# Substitutions in a minibinder against a Prevotellaceae lumazine-binding protein

The starting design is an 80-residue minibinder with two helices and a C-terminal tail, all lying against a lumazine-binding protein from Prevotellaceae, or possibly one domain of it. Every structure here is predicted, and every verdict on binding is computed from those structures rather than measured.

Target sequence: MKKFLFFMILSIGLVFASCKKETPDPGYFAGIAAKGYYDLLLEGKYNDFVAGYNQPNRIPKGYHEQLLLNARMFMEQQQEEHKGLAGIHVLHAKADTARHVADVFLQMVYGDSTKEQVVVPMVLVHGDWKMR

Starting design: KKKKKKKKRFKRNLKFFYKFVKIMKKFVKEMRKEPPDEEDEEFVKLIIRNIIRMLLALIQDLLSILNGEDDVRYHFFFIV

A model of the two together, with the target as the first chain:
């Protein structure tokens, strides 16, 4: 029992160390973040989706409400045209580490089984990937 | 048949783009100080970038209609 647990822990450590020695694909985390934001949109969590945008410190009072309306309108349109949004998958990401930006390519899978590829521009802000 | 559906989507998105620009001009006027400060400039840059992305998406929709091909789409009618 103890020897098996020791080997399991050691194996996890070796895998983790191997990942650290390979330079991580900087677009990988941007892809995870973009998918996470669009999963929130799919779930109808519009406030959480909009909060994923990188915003200037001062914005007009009605701007946030406009973003919420736009997100809801998009989902209503997909409901009517494609029977809603059924899934989000990361296809790939193109990162520019010097400029701290990335373009994430997502596959939108709709309820009618049609698919669409979309580009989500991203920026790295204080260690967090945000939509821009 | 596909062509008609694409034209309908383009017309809808063009109307949305026009409304979006009008609303954003209103927001810029309401927020802007005299003289404009750095935060005013940052919001204007955001709006211009979003307008450019919406224009690119509209151009891609037009090319798709003309060429009959489904290209990678740039979704910006959220201001995303």
């Amino acid at each position: 029992m103890k020897k098996f647990l020791f080997f399991m822990i050691l194996s996890i450590g070796l895998v983790f160390a191997s990942c650290k020695k390979e330079t991580p694909d900087p677009g990988y985390f941007a892809g995870i973040a973009a998918k996470g934001y669009y999963d929130l949109l799919l779930e109808g969590k519009y406030n959480d989706f909009v909060a994923g945008y990188n915003q200037p410190n001062r914005i007009p009072k009605g701007y946030h409400e406009q973003l919420l309306l736009n997100a809801r309108m998009f989902m209503e349109q997909q409901q009517e045209e494609h029977k809603g949004l059924a899934g989000i998958h990361v296809l790939h990401a193109k990162a520019d580490t010097a400029r701290h930006v990335a373009d994430v390519f997502l596959q939108m899978v709709y309820g009618d089984s049609t698919k669409e590829q979309v580009v989500v521009p991203m920026v790295l802000v204080h260690g967090d990937w945000k939509m821009r | 048949k596909k062509k008609k559906k694409k034209k309908k989507r383009f017309k809808r998105n063009l109307k949305f783009f026009y409304k979006f620009v009008k609303i954003m001009k209103k927001f810029v006027k309401e927020m802007r100080k005299e003289p404009p400060d750095e935060e005013d400039e940052e919001f204007v840059k955001l709006i211009i970038r979003n307008i450019i992305r919406m224009l690119l998406a509209l151009i891609q929709d037009l090319l798709s209609i003309l060429n009959g091909e489904d290209d990678v789409r740039y979704h910006f009618f959220f201001i995303v």

The binder's helices flank the target's Pro56–Pro60 loop and neighboring Tyr63, with acidic binder residues gathered around the target's Arg58. The binder's tail runs along the target's Glu116–Pro121 strand, then reaches the helix bearing target residues Leu67 and Phe74.

## Design 1: K33Y + E39W + R49E

The binder's Lys33 lies near the target's Arg58, with which binder Glu39 forms a salt bridge, and binder Arg49 lies near the target's Arg132. How do these substitutions alter the interaction?

The predicted interaction is greatly diminished. Trp39 rests on the target's Pro60, Tyr33 and Glu49 find no lasting partner, and the binder shifts. Removing two like-charge pairings may not make up for the lost salt bridge, though the three effects cannot be separated.

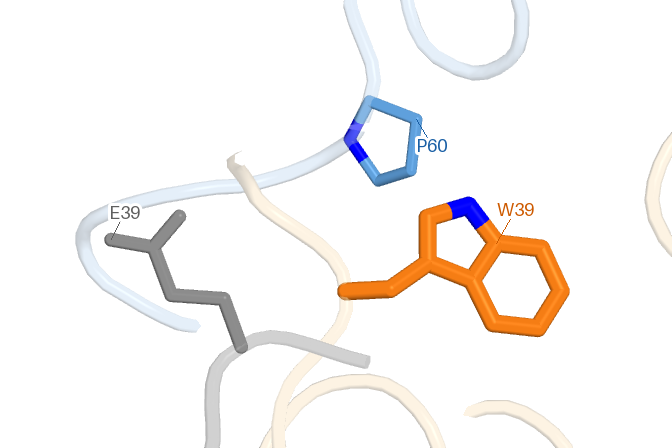
E39W beside target Pro60, with the old binder laid onto the new pose, the old side chain gray, the new one orange and target residues blue. Dashes in these pictures mark polar contacts in a single prediction; only those that persist from model to model count as bonds in the text.

## Design 2: F27Y + F43V + Y74W

Three binder aromatics change: Phe27 touches the target's Pro60, Gly62 and Tyr63, Phe43 its Ile59, Pro60 and Tyr63, and Tyr74 its Val119 and Pro121. Does affinity improve?

No, predicted affinity drops sharply. The binder cannot be placed reliably, so its new contacts are unknown. Reshaping aromatics in two separate patches may disturb too much at once.

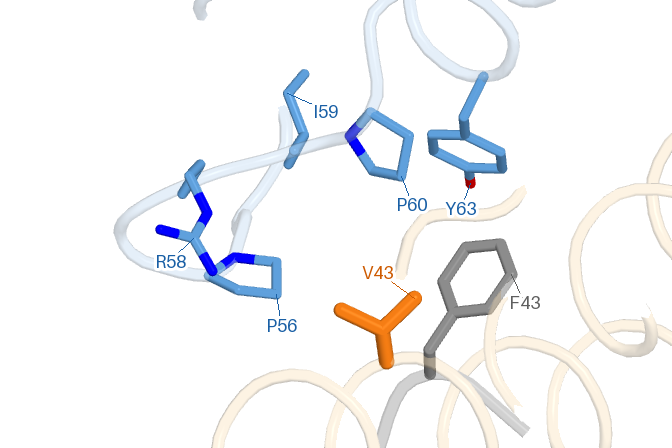
F43V with target Pro56, Arg58, Ile59, Pro60 and Tyr63.

## Design 3: D37E + D40E + V80I

The binder's Asp37 and Asp40 both form salt bridges with the target's Arg58, while binder Val80 touches the target's Tyr53. Is lengthening all three bad news for binding?

No, the prediction is neutral. Ile80 stays on Tyr53. Both new glutamates let go of Arg58, but the binder's Glu34 pairs with it, suggesting that one nearby acid can stand in for another.

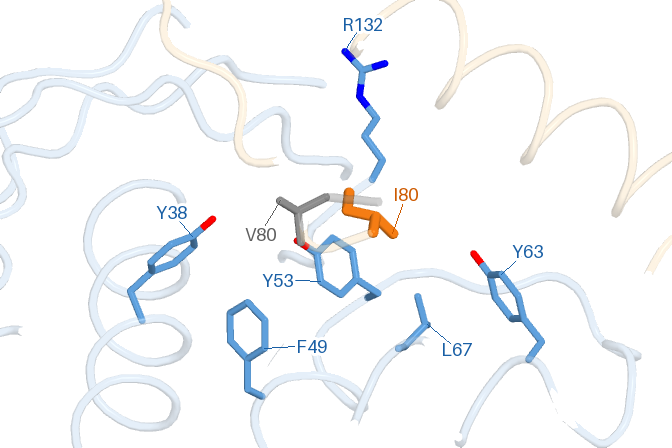
V80I with target Tyr38, Phe49, Tyr53, Tyr63, Leu67 and Arg132.

## Design 4: E39D + F77P + V80L

The binder's Glu39 pairs with the target's Arg58, binder Phe77 lies on the target's Phe74, and binder Val80 on the target's Tyr53. Is binding tightened or loosened?

Tightened, by the look of the prediction, and this becomes the running best, with all three substitutions carried forward. Asp39 keeps the salt bridge while the tail rearranges: Pro77 takes over the target's Tyr53, and Leu80 moves to its Met73. Proline restricts the backbone and may settle the tail, but no substitution can be credited individually.

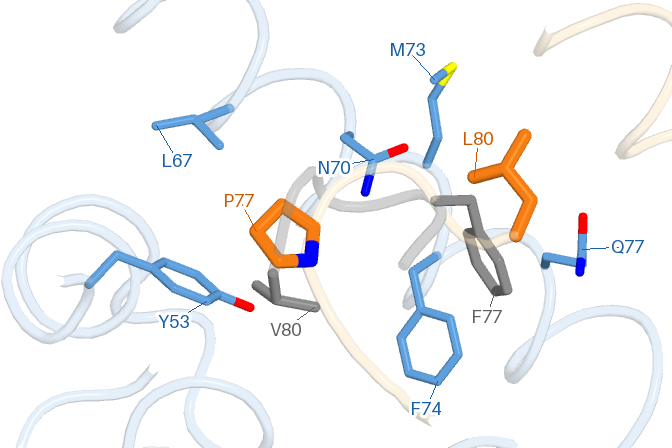
V80L and F77P near target Tyr53, Met73 and Phe74, with the old binder laid onto the new pose.

## Design 5: R12Q + I23E + F43N

The binder's Arg12 bonds with the target's Gln77 and Glu81, binder Ile23 grazes the target's Gln66, and binder Phe43 covers the target's Ile59, Pro60 and Tyr63. Is this variant stronger or weaker than the running best?

It is predicted to be much weaker. The binder shifts, Gln12 loses both partners, Glu23 still only grazes Gln66, and Asn43 touches just the target's Pro56. A small polar side chain seems a poor cover for that hydrophobic patch, although Arg12's lost bonds may also count.

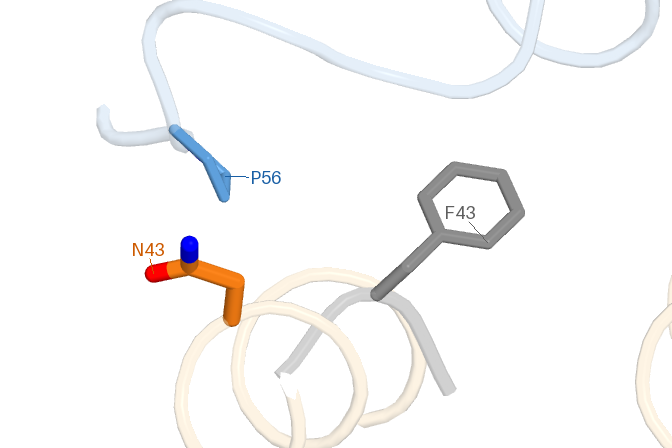
F43N beside target Pro56, with the old binder laid onto the new pose.

## Design 6: F20N

The binder's Phe20, in the first helix, has no consistent contact with the target. What does asparagine here do to the interaction?

It leaves the predicted strength essentially unaltered. Asn20 gains a hydrogen bond to the target's Asn70, while binder Asp39 loses its salt bridge to target Arg58. These may offset each other, and an exposed hydrogen bond often adds little because water offers the same.

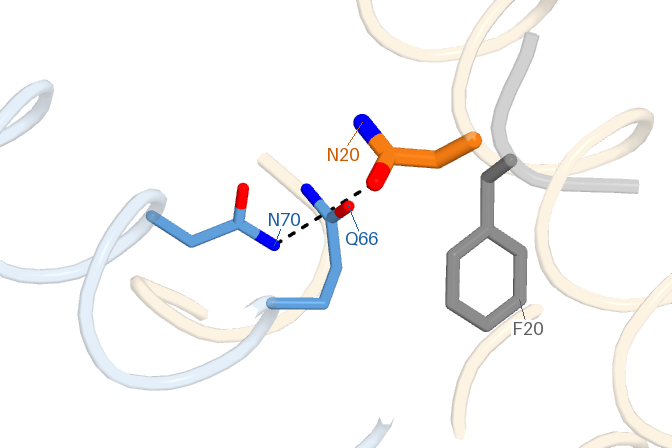
F20N with target Gln66 and Asn70.

## Design 7: F43L

The binder's Phe43 sits in the second helix, against the target's Ile59, Pro60 and Tyr63. Would leucine improve affinity?

No, computed affinity falls a long way. Leu43 reaches Pro60 and Tyr63 but misses Ile59. Nearby, binder Phe27 leaves Pro60, and binder Met31 loses its hold on the target's Arg58. Hydrophobicity alone appears insufficient: the broad ring probably supports the whole cluster, which also fits the poor showing of the valine and asparagine designs.

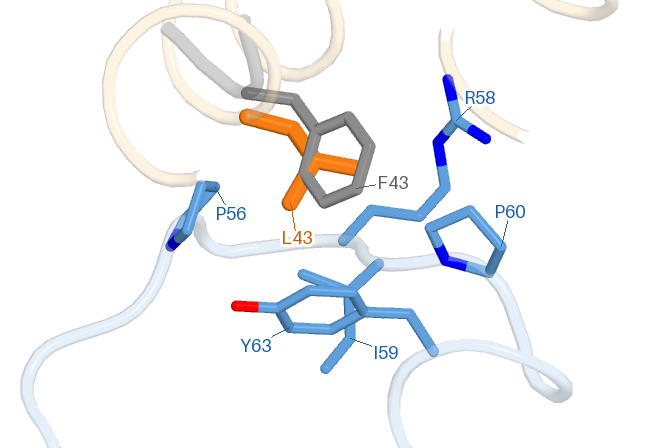
F43L with target Pro56, Arg58, Ile59, Pro60 and Tyr63.

## Design 8: H75Y

In the binder's tail, His75 hydrogen-bonds to the target's Tyr38, touches its Phe74 and Val118, and pairs backbone to backbone with its Val119. Does binding suffer with tyrosine?

No, modelled binding is about the same. Yet Tyr75 only brushes Val119, and binder Val72 comes off the target's Phe105. The contacts do not explain why so much can be lost at no apparent cost.

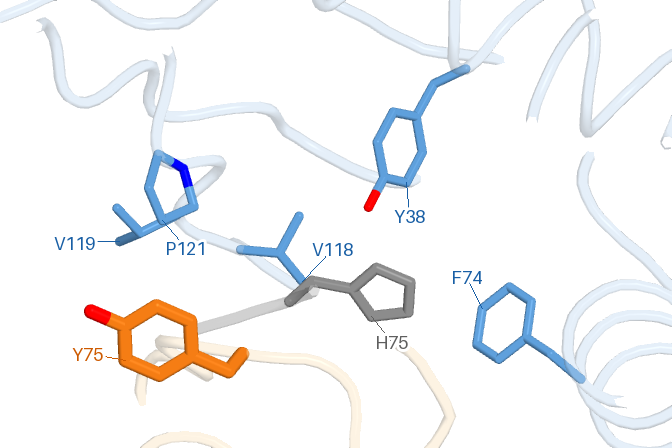
H75Y with target Tyr38, Phe74, Val118, Val119 and Pro121.

## Design 9: F27I

The binder's Phe27 lies across the target's Pro60, Gly62 and Tyr63. Does isoleucine tighten or loosen binding?

Seemingly neither, according to the prediction. Ile27 keeps all three partners, though binder Met31 slips off the target's Arg58. A branched hydrophobic side chain appears to cover this spot adequately, so position 27 is less demanding of a ring than position 43.

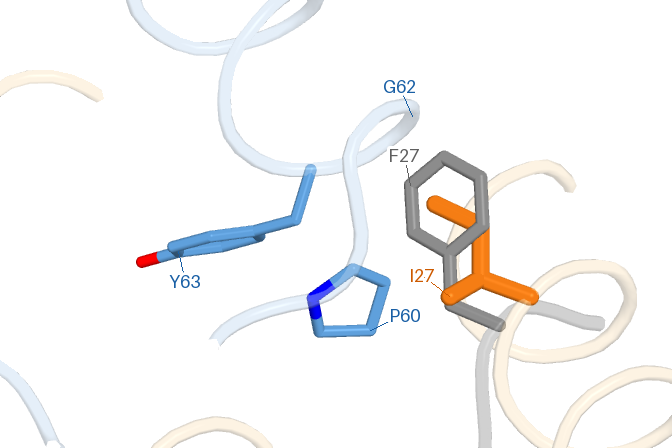
F27I with target Pro60, Gly62 and Tyr63.

## Design 10: D37S + L46R + I79S

The binder's Asp37 pairs with the target's Arg58, binder Leu46 rests on the target's Pro56 and Tyr63, and binder Ile79 skims the target's Asn70 and Phe74. Is the result a stronger binder or a weaker one?

A far weaker one is predicted, with no trustworthy binding arrangement to inspect. Putting a positive charge on a hydrophobic patch while removing an acid near Arg58 is a plausible cause, but remains conjecture.

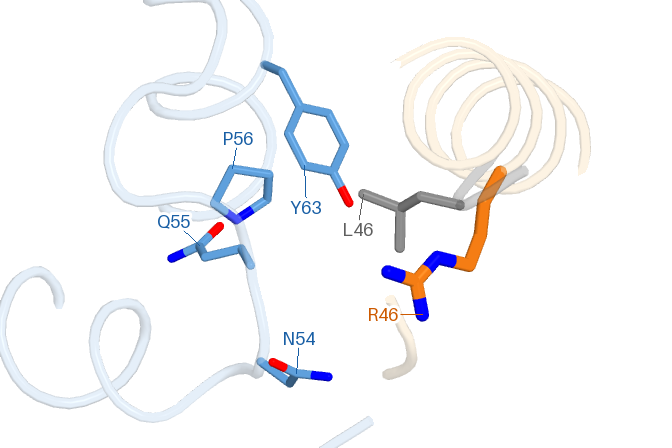
L46R with target Asn54, Gln55, Pro56 and Tyr63.

## Design 11: F27I + M31W + D40S

The binder's Phe27 covers the target's Pro60, Gly62 and Tyr63. Binder Met31 touches the target's Pro60 and Arg58, making a backbone hydrogen bond to the latter, and binder Asp40 pairs with Arg58 too. How does the interaction change?

Its computed strength is about level. Ile27 keeps its partners, Trp31 spreads over the target's Arg58, Ile59 and Pro60 without the hydrogen bond, and Ser40 disengages. Tryptophan apparently fits in this combination, and the remaining acids may cover for Asp40.

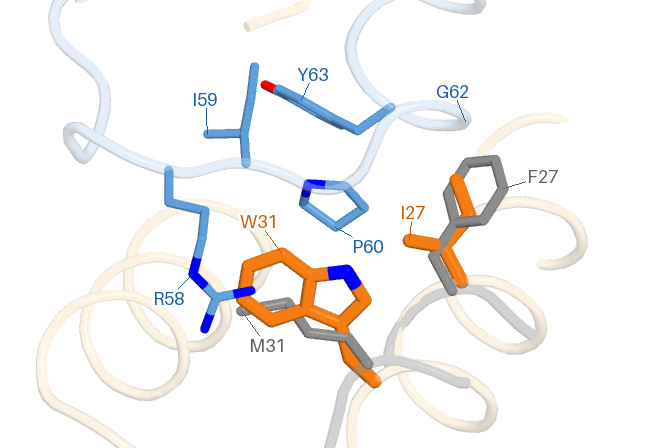
F27I and M31W with target Arg58, Ile59, Pro60, Gly62 and Tyr63.

## Design 12: M31E + D40W + V72I

The binder's Met31 and Asp40 both engage the target's Arg58, with Met31 also on its Pro60. Binder Val72 nestles among the target's Phe105, Gln117, Val118 and Val119. Is affinity any better?

No, predicted affinity drops. Glu31 and Trp40 make no lasting contact, and Ile72 loses Val118. Since design 11 tolerates losing Asp40, the missing hydrophobic cover at position 31 is a reasonable suspect, though either bulkier replacement could contribute.

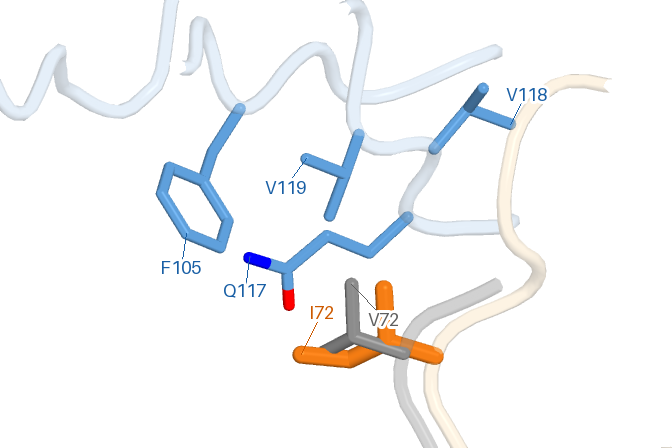
V72I with target Phe105, Gln117, Val118 and Val119.

## Design 13: R53Q

The binder's Arg53, in the second helix, touches the target's Pro121 and hydrogen-bonds to the backbone of its Arg132, bringing two positive charges together. Is glutamine bad news here?

No, it is very good news: predicted binding rises greatly, and R53Q is carried forward in the new running best. Gln53 keeps the hydrogen bond without the charge, so relief of repulsion is the likely reason. Elsewhere, binder Asp39 trades its salt bridge with target Arg58 for a hydrogen bond to that residue's backbone, and the binder's Arg9 and Arg12 lose their salt bridges.

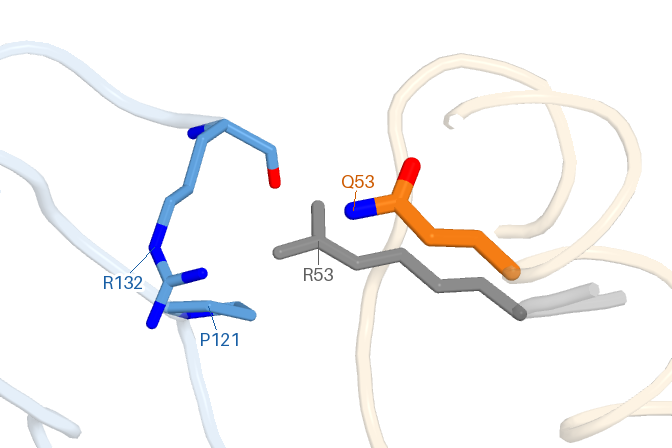
R53Q with target Pro121 and Arg132.

## Design 14: R9K + P35D + H75L

The binder's Arg9 and Pro35 have no regular target partners, whereas its His75 contacts the target's Tyr38, Phe74, Val118 and Val119. Is the hold tighter or looser?

Looser, judging by the prediction. Lys9 and Asp35 remain unengaged. Leu75 keeps the backbone pairing with Val119 and touches Tyr38 and Val118, but loses Phe74 and the hydrogen bond to Tyr38. That could matter, as could freeing a binder loop that proline had stiffened.

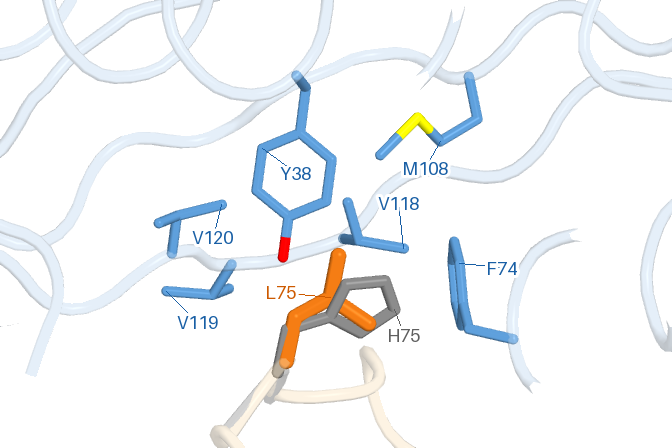
H75L with target Tyr38, Phe74, Val118 and Val119.

## Design 15: M24F + M31W + L46Y

The binder's Met24 touches the target's Tyr63, binder Met31 lies along target Arg58–Pro60, and binder Leu46 meets the target's Gln55 and Tyr63. Do three aromatics make a stronger or weaker binder than the running best?

A much weaker one, as modelled. Tyr46 adds contact with the target's Pro56 and a hydrogen bond to Tyr63, but Phe24 and Trp31 disengage, and binder Phe27 leaves the target's Gly62 and Tyr63. The combined bulk may push the first helix off this patch.

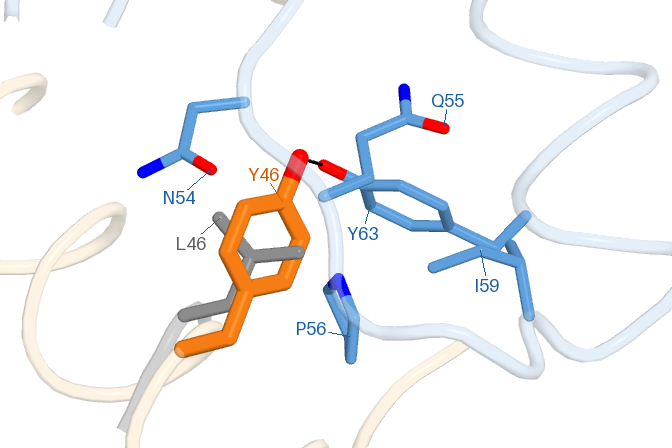
L46Y with target Asn54, Gln55, Pro56, Ile59 and Tyr63.

## Design 16: H75L

The binder's His75 bonds to the target's Tyr38 and Val119 and rests against its Phe74 and Val118. How does leucine alone alter the interaction?

The predicted strength is effectively unchanged. Leu75 retains the backbone pairing and packs against Tyr38, Phe74 and Val118. As with tyrosine, the side-chain hydrogen bond seems dispensable. The decline in design 14 therefore probably involves R9K, P35D or the combination.

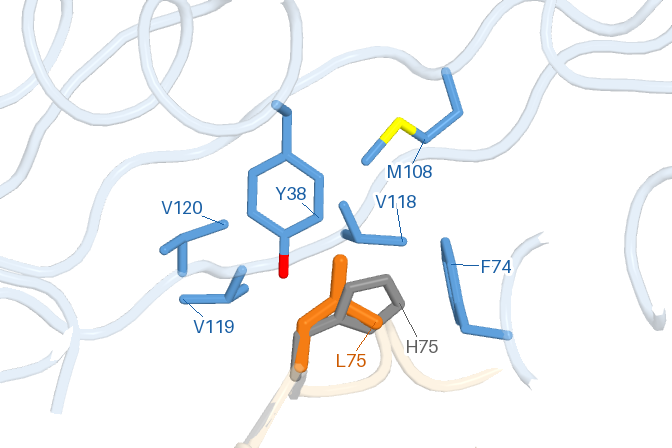
H75L with target Tyr38, Phe74, Met108, Val118 and Val119.

## Design 17: F20N + M31W + D61Y

The binder's Phe20 and Asp61 have no consistent target contacts, while its Met31 lies on the target's Arg58, Ile59 and Pro60. Does this combination raise affinity?

No, expected affinity falls steeply. Asn20 just reaches the target's Asn70, Trp31 keeps Ile59 and Pro60 but loses Arg58, and Tyr61 finds no partner. The binder's Met24 and Phe27 also lose target Tyr63 and Pro60, respectively. F20N and M31W each appear in an earlier neutral design, so D61Y or the changed context may be unsettling the helices.

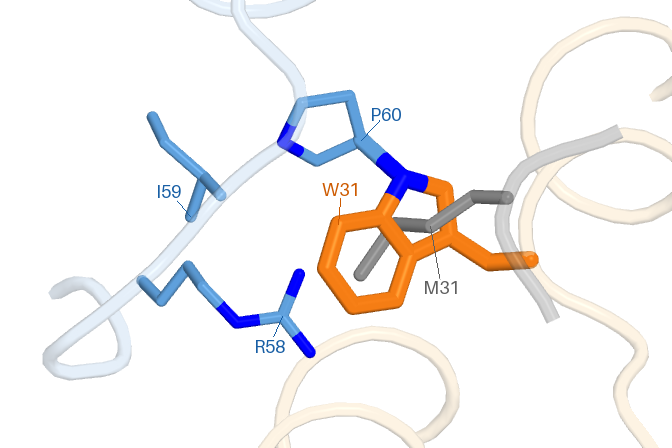
M31W with target Arg58, Ile59 and Pro60, with the old binder laid onto the new pose.

## Design 18: Y74F

The binder's Tyr74 hydrogen-bonds to the target's Asp103 and lies against its Val119 and Pro121. Is removing the hydroxyl bad news for binding?

Yes, predicted binding suffers badly. The binder's new Phe74 leaves Asp103 and Pro121 for the target's Phe105 and Gln117, while keeping Val119. Farther away, binder Asp39 and Leu46 lose contacts with the target's Gln55–Arg58 stretch. The hydroxyl probably anchors the ring and helps position the tail, a role that tryptophan in design 2 may also fail to fill.

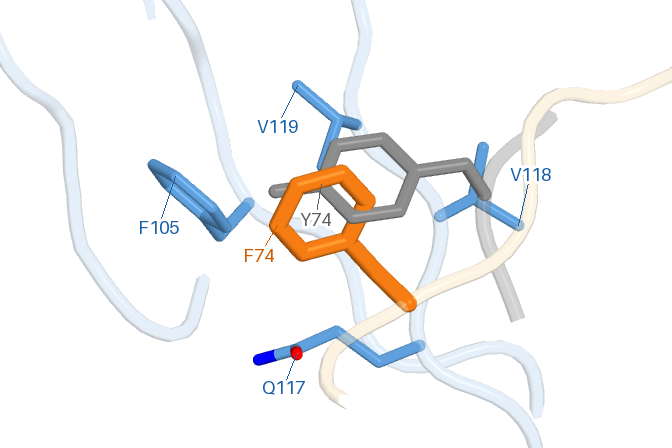
Y74F with target Phe105, Gln117, Val118 and Val119, with the old binder laid onto the new pose.

## The best design and what the target wants

Design 13 is the overall best, carrying E39D + R53Q + F77P + V80L. It is predicted to bind far better than the starting design, with a confidently modelled interface.

Final sequence: KKKKKKKKRFKRNLKFFYKFVKIMKKFVKEMRKEPPDEDDEEFVKLIIRNIIQMLLALIQDLLSILNGEDDVRYHFPFIL

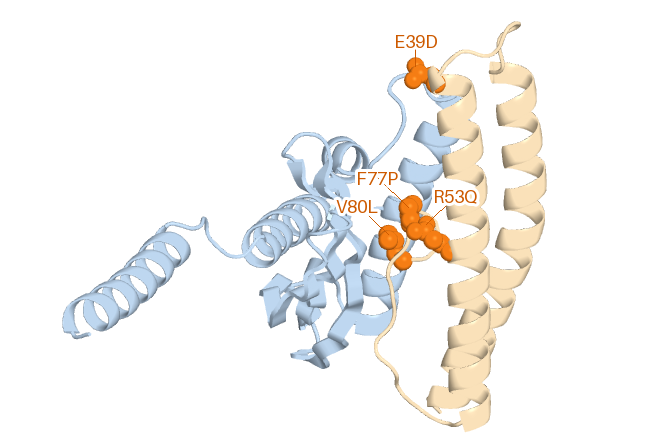
The whole final complex, with the target pale blue, the binder pale orange and side chains that differ from the start shown as orange spheres.

The predictions favor hydrophobic cover over the target's Pro60 and Tyr63: phenylalanine at binder position 43, phenylalanine or isoleucine at 27, and the original Met24, Met31 and Leu46 around them. They favor keeping acids near the target's Arg58, though individual salt bridges seem replaceable. Facing the target's Arg132, they favor neutral glutamine at binder position 53, which hydrogen-bonds without repulsion.

In the binder's tail, the predictions favor tyrosine at 74 to reach the target's Asp103, with backbone pairing alongside at the target's Val119. Binder position 75 accepts histidine, leucine or tyrosine, while Pro77 and Leu80 are supported only as a set with Asp39.

The clearest things to avoid are shrinking the binder's Phe43, removing its Tyr74 hydroxyl and restoring a positive charge at position 53. On evidence from combined substitutions only, the predictions also disfavor adding charges or several bulky rings to the hydrophobic cluster.